# Minibinder mutations against a Rhabditida RGS domain-containing protein

The target is an RGS domain-containing protein from Rhabditida.

Target sequence, possibly a single domain of the protein: MLYLFSPNEWNFVFDKVITDADGRAQFTKFLQSEYSEENILFWWAVQELRLSDSREQFERTVREMFETFIASDSPLAINIDHDTRMDIVERVDTKDPSTYPENIFDRAQAHVYRLMEKDCFSRFVHTQAYKDLAKRLNLPQTFNLNGRLTPR

Starting binder: SEEERAEYERLQKELEEAVREHGLGSPEVVEAMNALLKFARDHPGFSLVEALKYAFYVLFNLN

The two are predicted to dock like this:
Amino acid sequence: MLYLFSPNEWNFVFDKVITDADGRAQFTKFLQSEYSEENILFWWAVQELRLSDSREQFERTVREMFETFIASDSPLAINIDHDTRMDIVERVDTKDPSTYPENIFDRAQAHVYRLMEKDCFSRFVHTQAYKDLAKRLNLPQTFNLNGRLTPR
Amino acid sequence: SEEERAEYERLQKELEEAVREHGLGSPEVVEAMNALLKFARDHPGFSLVEALKYAFYVLFNLN
């Protein structure tokens, strides 16, 4: 029986891959081969930021992430919409670090997650790495022409 | 400090060895990666982003 995925099922498969340590590693390797690793690096850095043990660690990491992923002259700058970028700039660039909100990157993280899911993941599911991973995670291996779910 | 640098390098080597010996996604690689990333978070002289970039380098260049 061919698996026919709704949008929610596609998201479920992607989420299982990116939250699995091996899946994340294999997907990151694929992204690097396509010169798109800034998205997964940023996503992962936001996950690590949430593990900060002190406000000082949090503030330090936010500044580093801003310079690496948000500043327009960075080679790893992520591709996010103007409003999302400006919200982050407004909260960081001229502000006392003590005012940085805990959710400062959440919107940008959601954006890059969707970019990875819609673009690179649709190609990743056709690789041998995905096939091996799918067996272990009991995920579907049958997809449409572009790796996207057939609409219901 | 030199002691912190030495420990960071030790954690880097442990990650390299784990990837070589146990493969990507193994519990040993996960543990080594988490230890390296935690060290970078805990010590102001070290960069979380650089630790992440190093981890990616190891995953892709020692296989």

All structures and mutation effects here are predicted by computation rather than measured.

## Binder positions 41 and 49

The first design puts isoleucine in place of Arg41, on the binder's second helix. In the starting design, our initial baseline, this arginine forms a salt bridge with target Glu48, rests against Glu48 and Leu51, and makes a backbone hydrogen bond with target Arg60. The design ranks lower. No reliable pose is predicted, so the new contacts are unknown, but a short, uncharged side chain cannot supply the salt bridge.

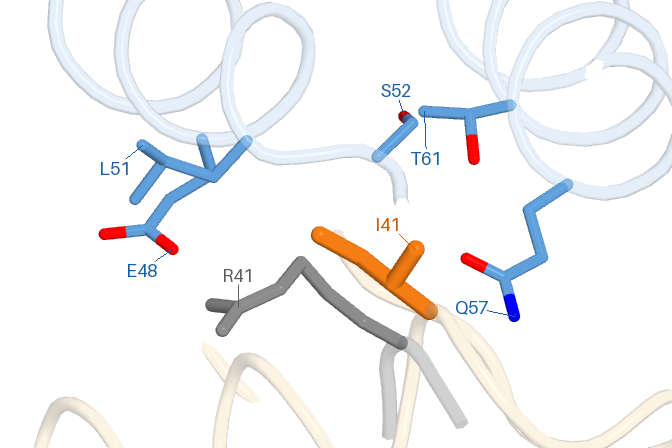
Isoleucine (orange) in place of binder Arg41 (gray), with target Glu48, Leu51 and Gln57 in blue. These views use one predicted model apiece and draw its polar contacts as dashes; some don't hold up in repeat predictions, and the text doesn't count them.

With tryptophan in place of Arg41, the binder offers target Glu48 and Leu51 a large aromatic ring. The predicted effect is negative, and the binder's placement is again uncertain. Bulk alone apparently does not replace arginine's charge and flexible reach.

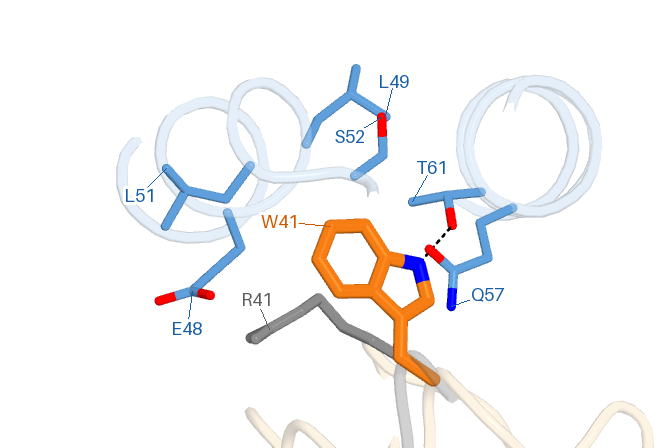
Tryptophan in place of binder Arg41, near target Glu48, Leu51 and Gln57.

On the binder's third helix, the next design has arginine in place of Val49. The valine sits against target Glu64, Thr68 and Phe69, with a backbone hydrogen bond to Glu64. This ranks far worse. There is no dependable complex to inspect, but a long, charged side chain is plausibly a poor fit for a compact, partly nonpolar site, even with a glutamate nearby.

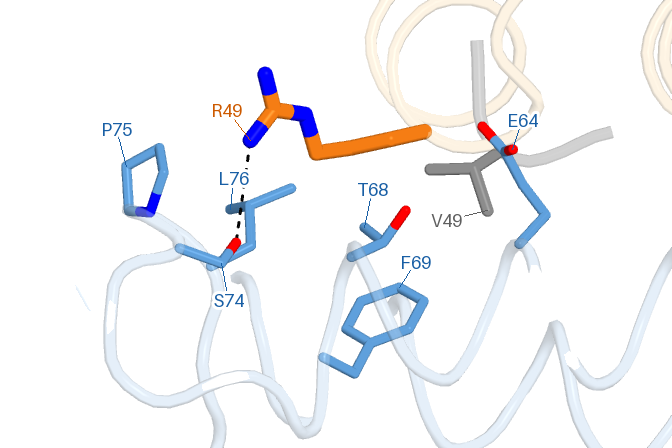
Arginine in place of binder Val49, with target Glu64, Thr68 and Phe69.

Glutamate in place of Arg41 reverses the charge of the binder residue paired with target Glu48. The mutation is computed to be unfavorable. The pose is unresolved, though repulsion between the two acids would be expected. All three replacements remove the positive charge, which is the simplest shared explanation.

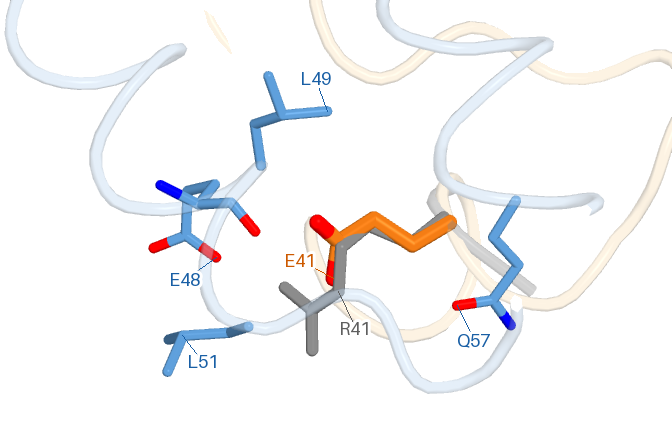
Glutamate in place of binder Arg41, beside target Glu48, Leu51 and Gln57.

## The surface around target Leu41 and Trp44

Still on the starting baseline, phenylalanine goes in place of Lys53, a third-helix residue that only grazes target Leu41 and Leu76. The ranking is essentially unchanged. The ring settles against target Leu41, Thr68 and Leu76, and binder Phe56 gains contact with target Gln32 and Glu37. However, binder Pro44 leaves target Arg60, and binder Leu48 and Val49 lose their backbone hydrogen bonds to target Glu64. Gains and losses may cancel, and lysine stays.

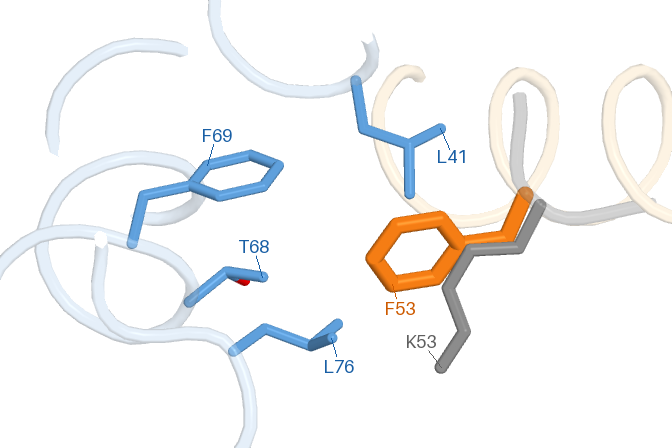
Phenylalanine in place of binder Lys53, with target Leu41, Thr68, Phe69 and Leu76.

One helical turn along, the binder takes glutamine in place of Phe56, whose ring touches target Thr28, Ile40, Leu41 and Trp44. This design comes out ahead in the prediction and becomes the baseline. Glutamine keeps only Thr28 and Trp44 as partners, while binder Leu37 now reaches target Trp44 and binder Leu59 meets target Ala25. A slimmer, more polar side chain may let the surrounding helices seat better. Touching more of the target does not necessarily make a residue the better choice.

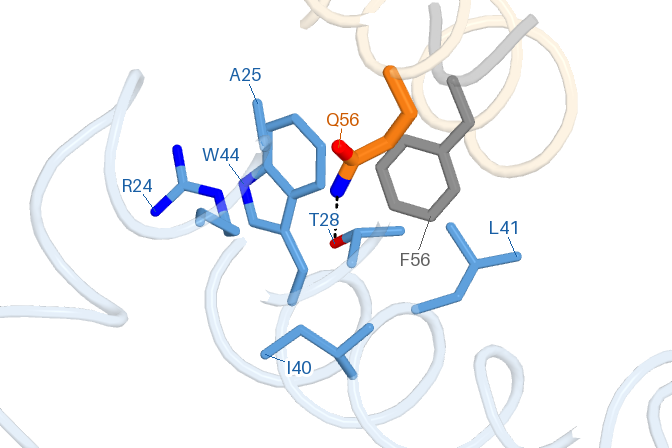
Glutamine in place of binder Phe56, among target Thr28, Ile40, Leu41 and Trp44.

Next comes phenylalanine in place of Leu37, which lies on the binder's second helix against target Trp44 and Glu48. It ranks about level with the baseline and is not kept. The ring has the same partners as leucine, and binder Gln56 picks up target Leu41. Either hydrophobic side chain seems able to cover this patch.

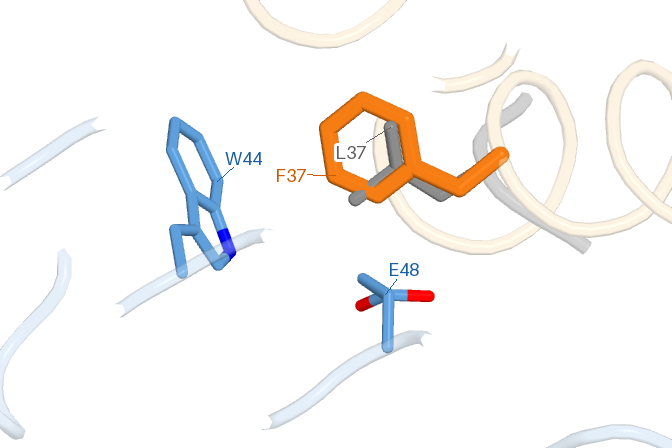
Phenylalanine in place of binder Leu37, next to target Trp44 and Glu48.

## Contacts with target Asp22, Glu48 and Glu64

Two binder mutations arrive together: alanine in place of Leu24, a loop residue touching target Asp22, and isoleucine in place of Val49, which contacts target Glu64, Thr68 and Phe69. The pair ranks higher, and both join Gln56 in the baseline.

Ala24 still touches target Asp22. Ile49 retains the packing with target Glu64 and Phe69 and the backbone hydrogen bond, but not the Thr68 contact, and binder Phe60 loses target Gln32. Isoleucine might fill its site more snugly, or alanine might leave less nonpolar surface beside an acid. The contacts do not explain the gain, and neither mutation can be credited alone.

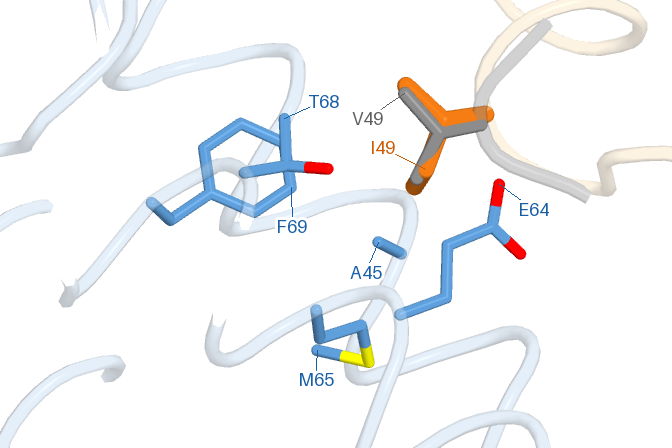
Isoleucine in place of binder Val49, with target Glu64, Met65, Thr68 and Phe69.

Another design combines glutamine in place of Met33 with asparagine in place of Arg41, both on the binder's second helix. The methionine leans on target Trp44. In this baseline the arginine pairs with target Glu48, touches Leu51 and Gln57, and makes its backbone hydrogen bond with Arg60. The combination comes out behind in the prediction.

Gln33 still meets target Trp44, but Asn41 retains only the backbone bond, and binder Ile49 loses its hydrogen bond to target Glu64. Losing the salt bridge would fit the other results at position 41, although the methionine mutation may contribute.

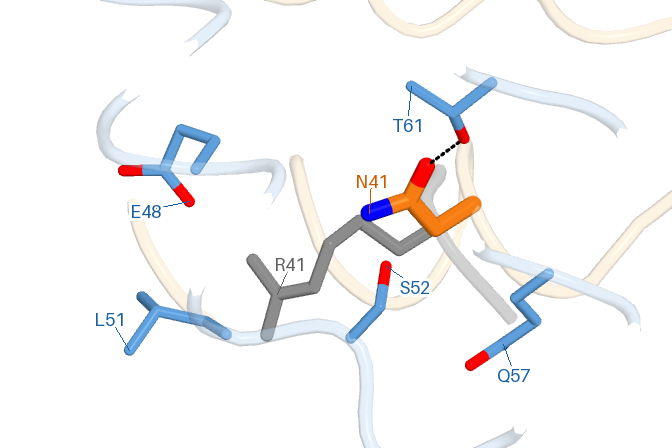
Asparagine in place of binder Arg41, near target Glu48, Leu51 and Gln57.

Phenylalanine in place of Leu37 is now tested on the baseline carrying Ala24 and Ile49, where the leucine still contacts target Trp44 and Glu48. The predicted effect is neutral. The ring keeps those partners, while binder Leu48 and Ile49 lose their backbone hydrogen bonds to target Glu64. The larger hydrophobic residue appears tolerated in both backgrounds without adding anything, and leucine remains.

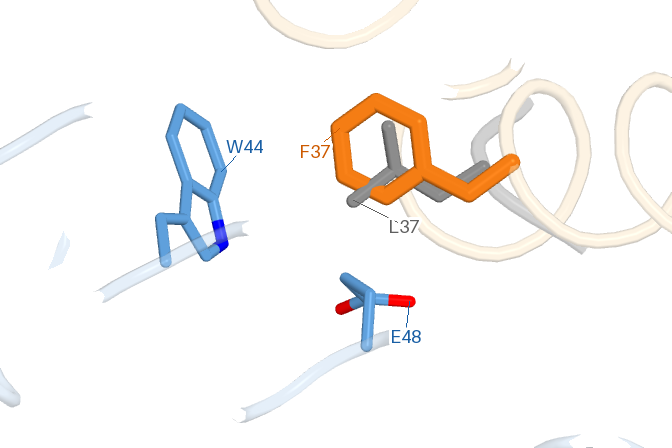
Phenylalanine in place of binder Leu37, shown with target Trp44 and Glu48.

Tryptophan in place of Ile49 changes the binder residue nestled against target Glu64 and Phe69. The design ranks far lower, and no trustworthy pose emerges. Taken with the arginine result, this suggests a size limit: valine and isoleucine fit, whereas much larger side chains, charged or aromatic, seem not to.

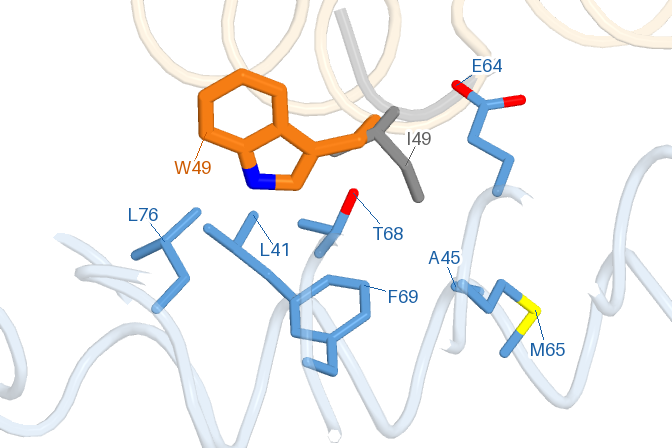
Tryptophan in place of binder Ile49, among target Glu64, Met65, Thr68 and Phe69.

In the binder's loops, one design has tyrosine in place of Ala24 and lysine in place of Ser47. The alanine touches target Asp22, and the serine hydrogen-bonds to target Glu64. Together the mutations are computed to be unfavorable.

Tyr24 stays against target Asp22, while Lys47 touches target Glu64 with neither a hydrogen bond nor a salt bridge. Binder Leu48 also loses target Glu48, and binder Gln56 loses a hydrogen bond that it makes to target Thr28 in this baseline. A well-placed hydroxyl may be worth more than a nearby opposite charge, but the tyrosine could equally be responsible.

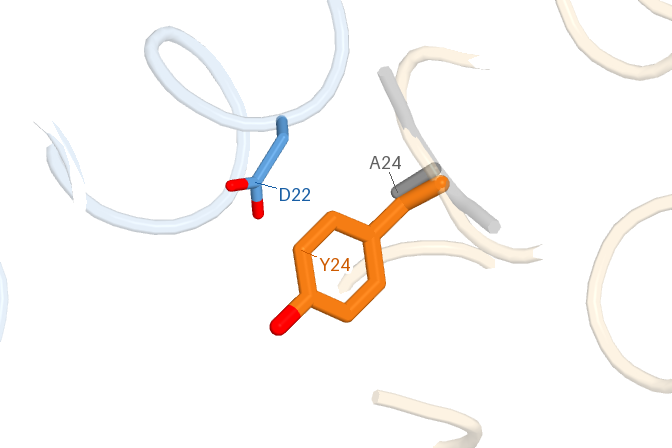
Tyrosine in place of binder Ala24, beside target Asp22.

## Contacts with target Thr28, Trp44 and Arg60

Phenylalanine in place of Gln56 restores the binder's starting residue at a position where glutamine touches target Thr28 and Trp44 and hydrogen-bonds to the threonine. The predicted effect is strongly negative. The ring contacts target Thr28, Leu41 and Trp44, but the hydrogen bond is gone. That bond was absent when glutamine first ranked higher, so it is probably only part of the reason, and the ring's bulk may also hinder seating. Both directions of the swap favor glutamine.

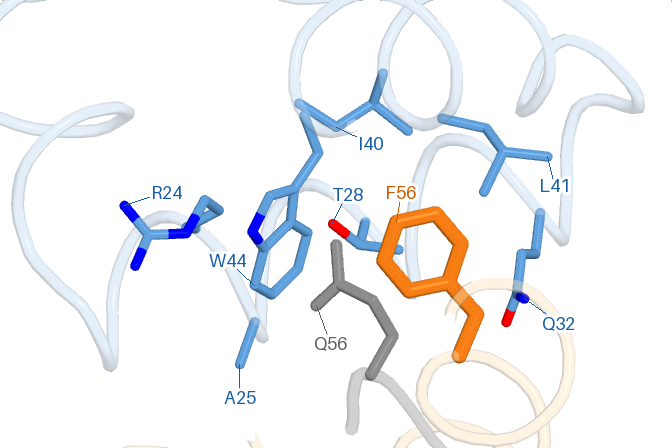
Phenylalanine in place of binder Gln56, with target Thr28, Leu41 and Trp44.

Alanine in place of Pro44 alters a binder loop residue resting on target Arg60. The ranking hardly moves, and proline is retained. Alanine makes the same contact, suggesting that proline's rigid ring is not essential here.

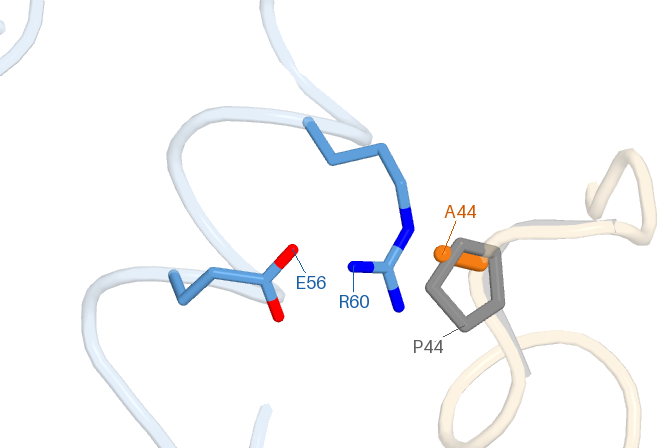
Alanine in place of binder Pro44, near target Glu56 and Arg60.

With arginine in place of Leu37, a charged side chain takes over the binder position facing target Trp44 and Glu48. This design comes out far behind in the prediction. Yet arginine keeps both partners and adds a salt bridge to Glu48, while binder Leu52 gains target Glu48 and binder Phe60 gains target Gln32.

The contacts do not account for the drop. Since leucine and phenylalanine both suit the position, one possibility is the cost of partly burying a charge. Another is competition with binder Arg41 for the same glutamate.

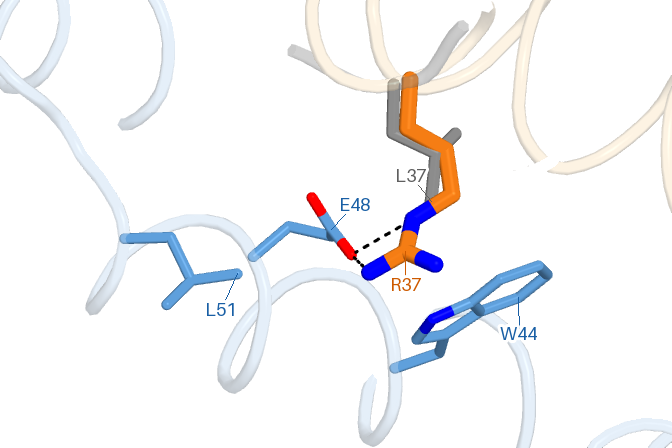
Arginine in place of binder Leu37, with target Trp44, Glu48 and Leu51.

On the binder's third helix, valine goes in place of Phe60, which in this baseline touches only target Lys29. The design ranks better and becomes the baseline. Valine contacts target Ala25, Thr28 and Lys29. Elsewhere, binder Ile49, Leu52 and Ala55 gain target Met65, Glu48 and Trp44, respectively. Binder Leu48 loses target Glu48, and the backbone hydrogen bonds from binder Leu48 and Ile49 to target Glu64 disappear. The smaller side chain probably lets the helix shift into a better fit along its length.

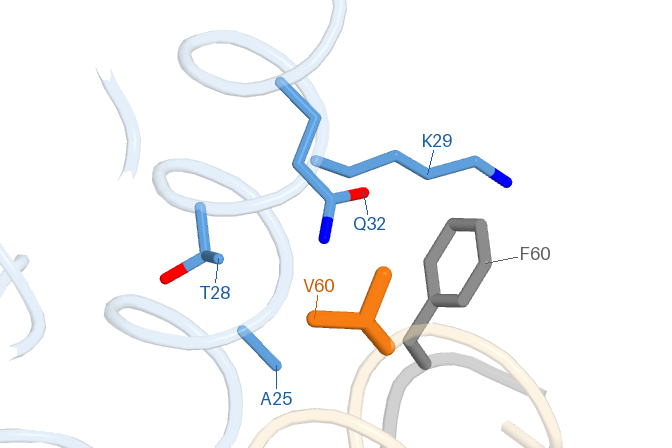
Valine in place of binder Phe60, with target Ala25, Thr28, Lys29 and Gln32.

## The whole interface

The best design overall carries Ala24, Ile49, Gln56 and Val60. It ranks far higher than the start, and its interface is predicted with confidence.

Its sequence: SEEERAEYERLQKELEEAVREHGAGSPEVVEAMNALLKFARDHPGFSLIEALKYAQYVLVNLN

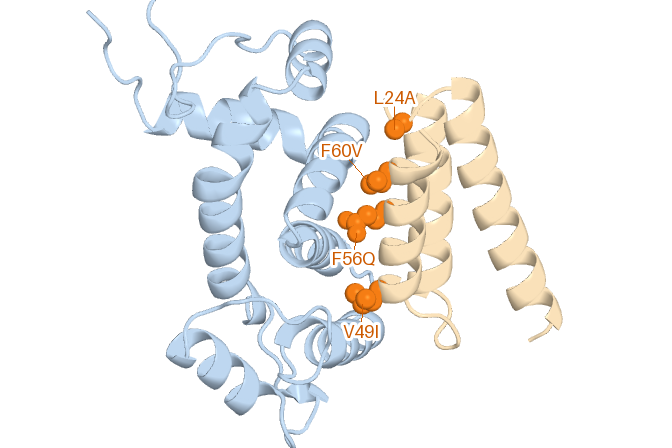
The whole complex, with the target in pale blue, the binder in pale orange and side chains that differ from the start as orange spheres.

On the binder's second helix, the predictions favor arginine at position 41, paired with target Glu48, and a hydrophobic residue such as leucine or phenylalanine at 37. On the third helix, they favor a compact branched side chain at 49 against target Phe69, and glutamine at 56 and valine at 60, both near target Thr28.

Other modelled contacts were not tested individually. Binder Met33 and Leu52 cover target Trp44, binder Lys38 pairs with target Asp53, and binder Ser47 hydrogen-bonds to target Glu64.

The predictions argue against replacing binder Arg41, adding arginine at 37, putting very large residues at 49, or using phenylalanine at 56 or 60. Overall, they favor modestly sized side chains along the third helix, beside a well-placed arginine reaching target Glu48 from the second.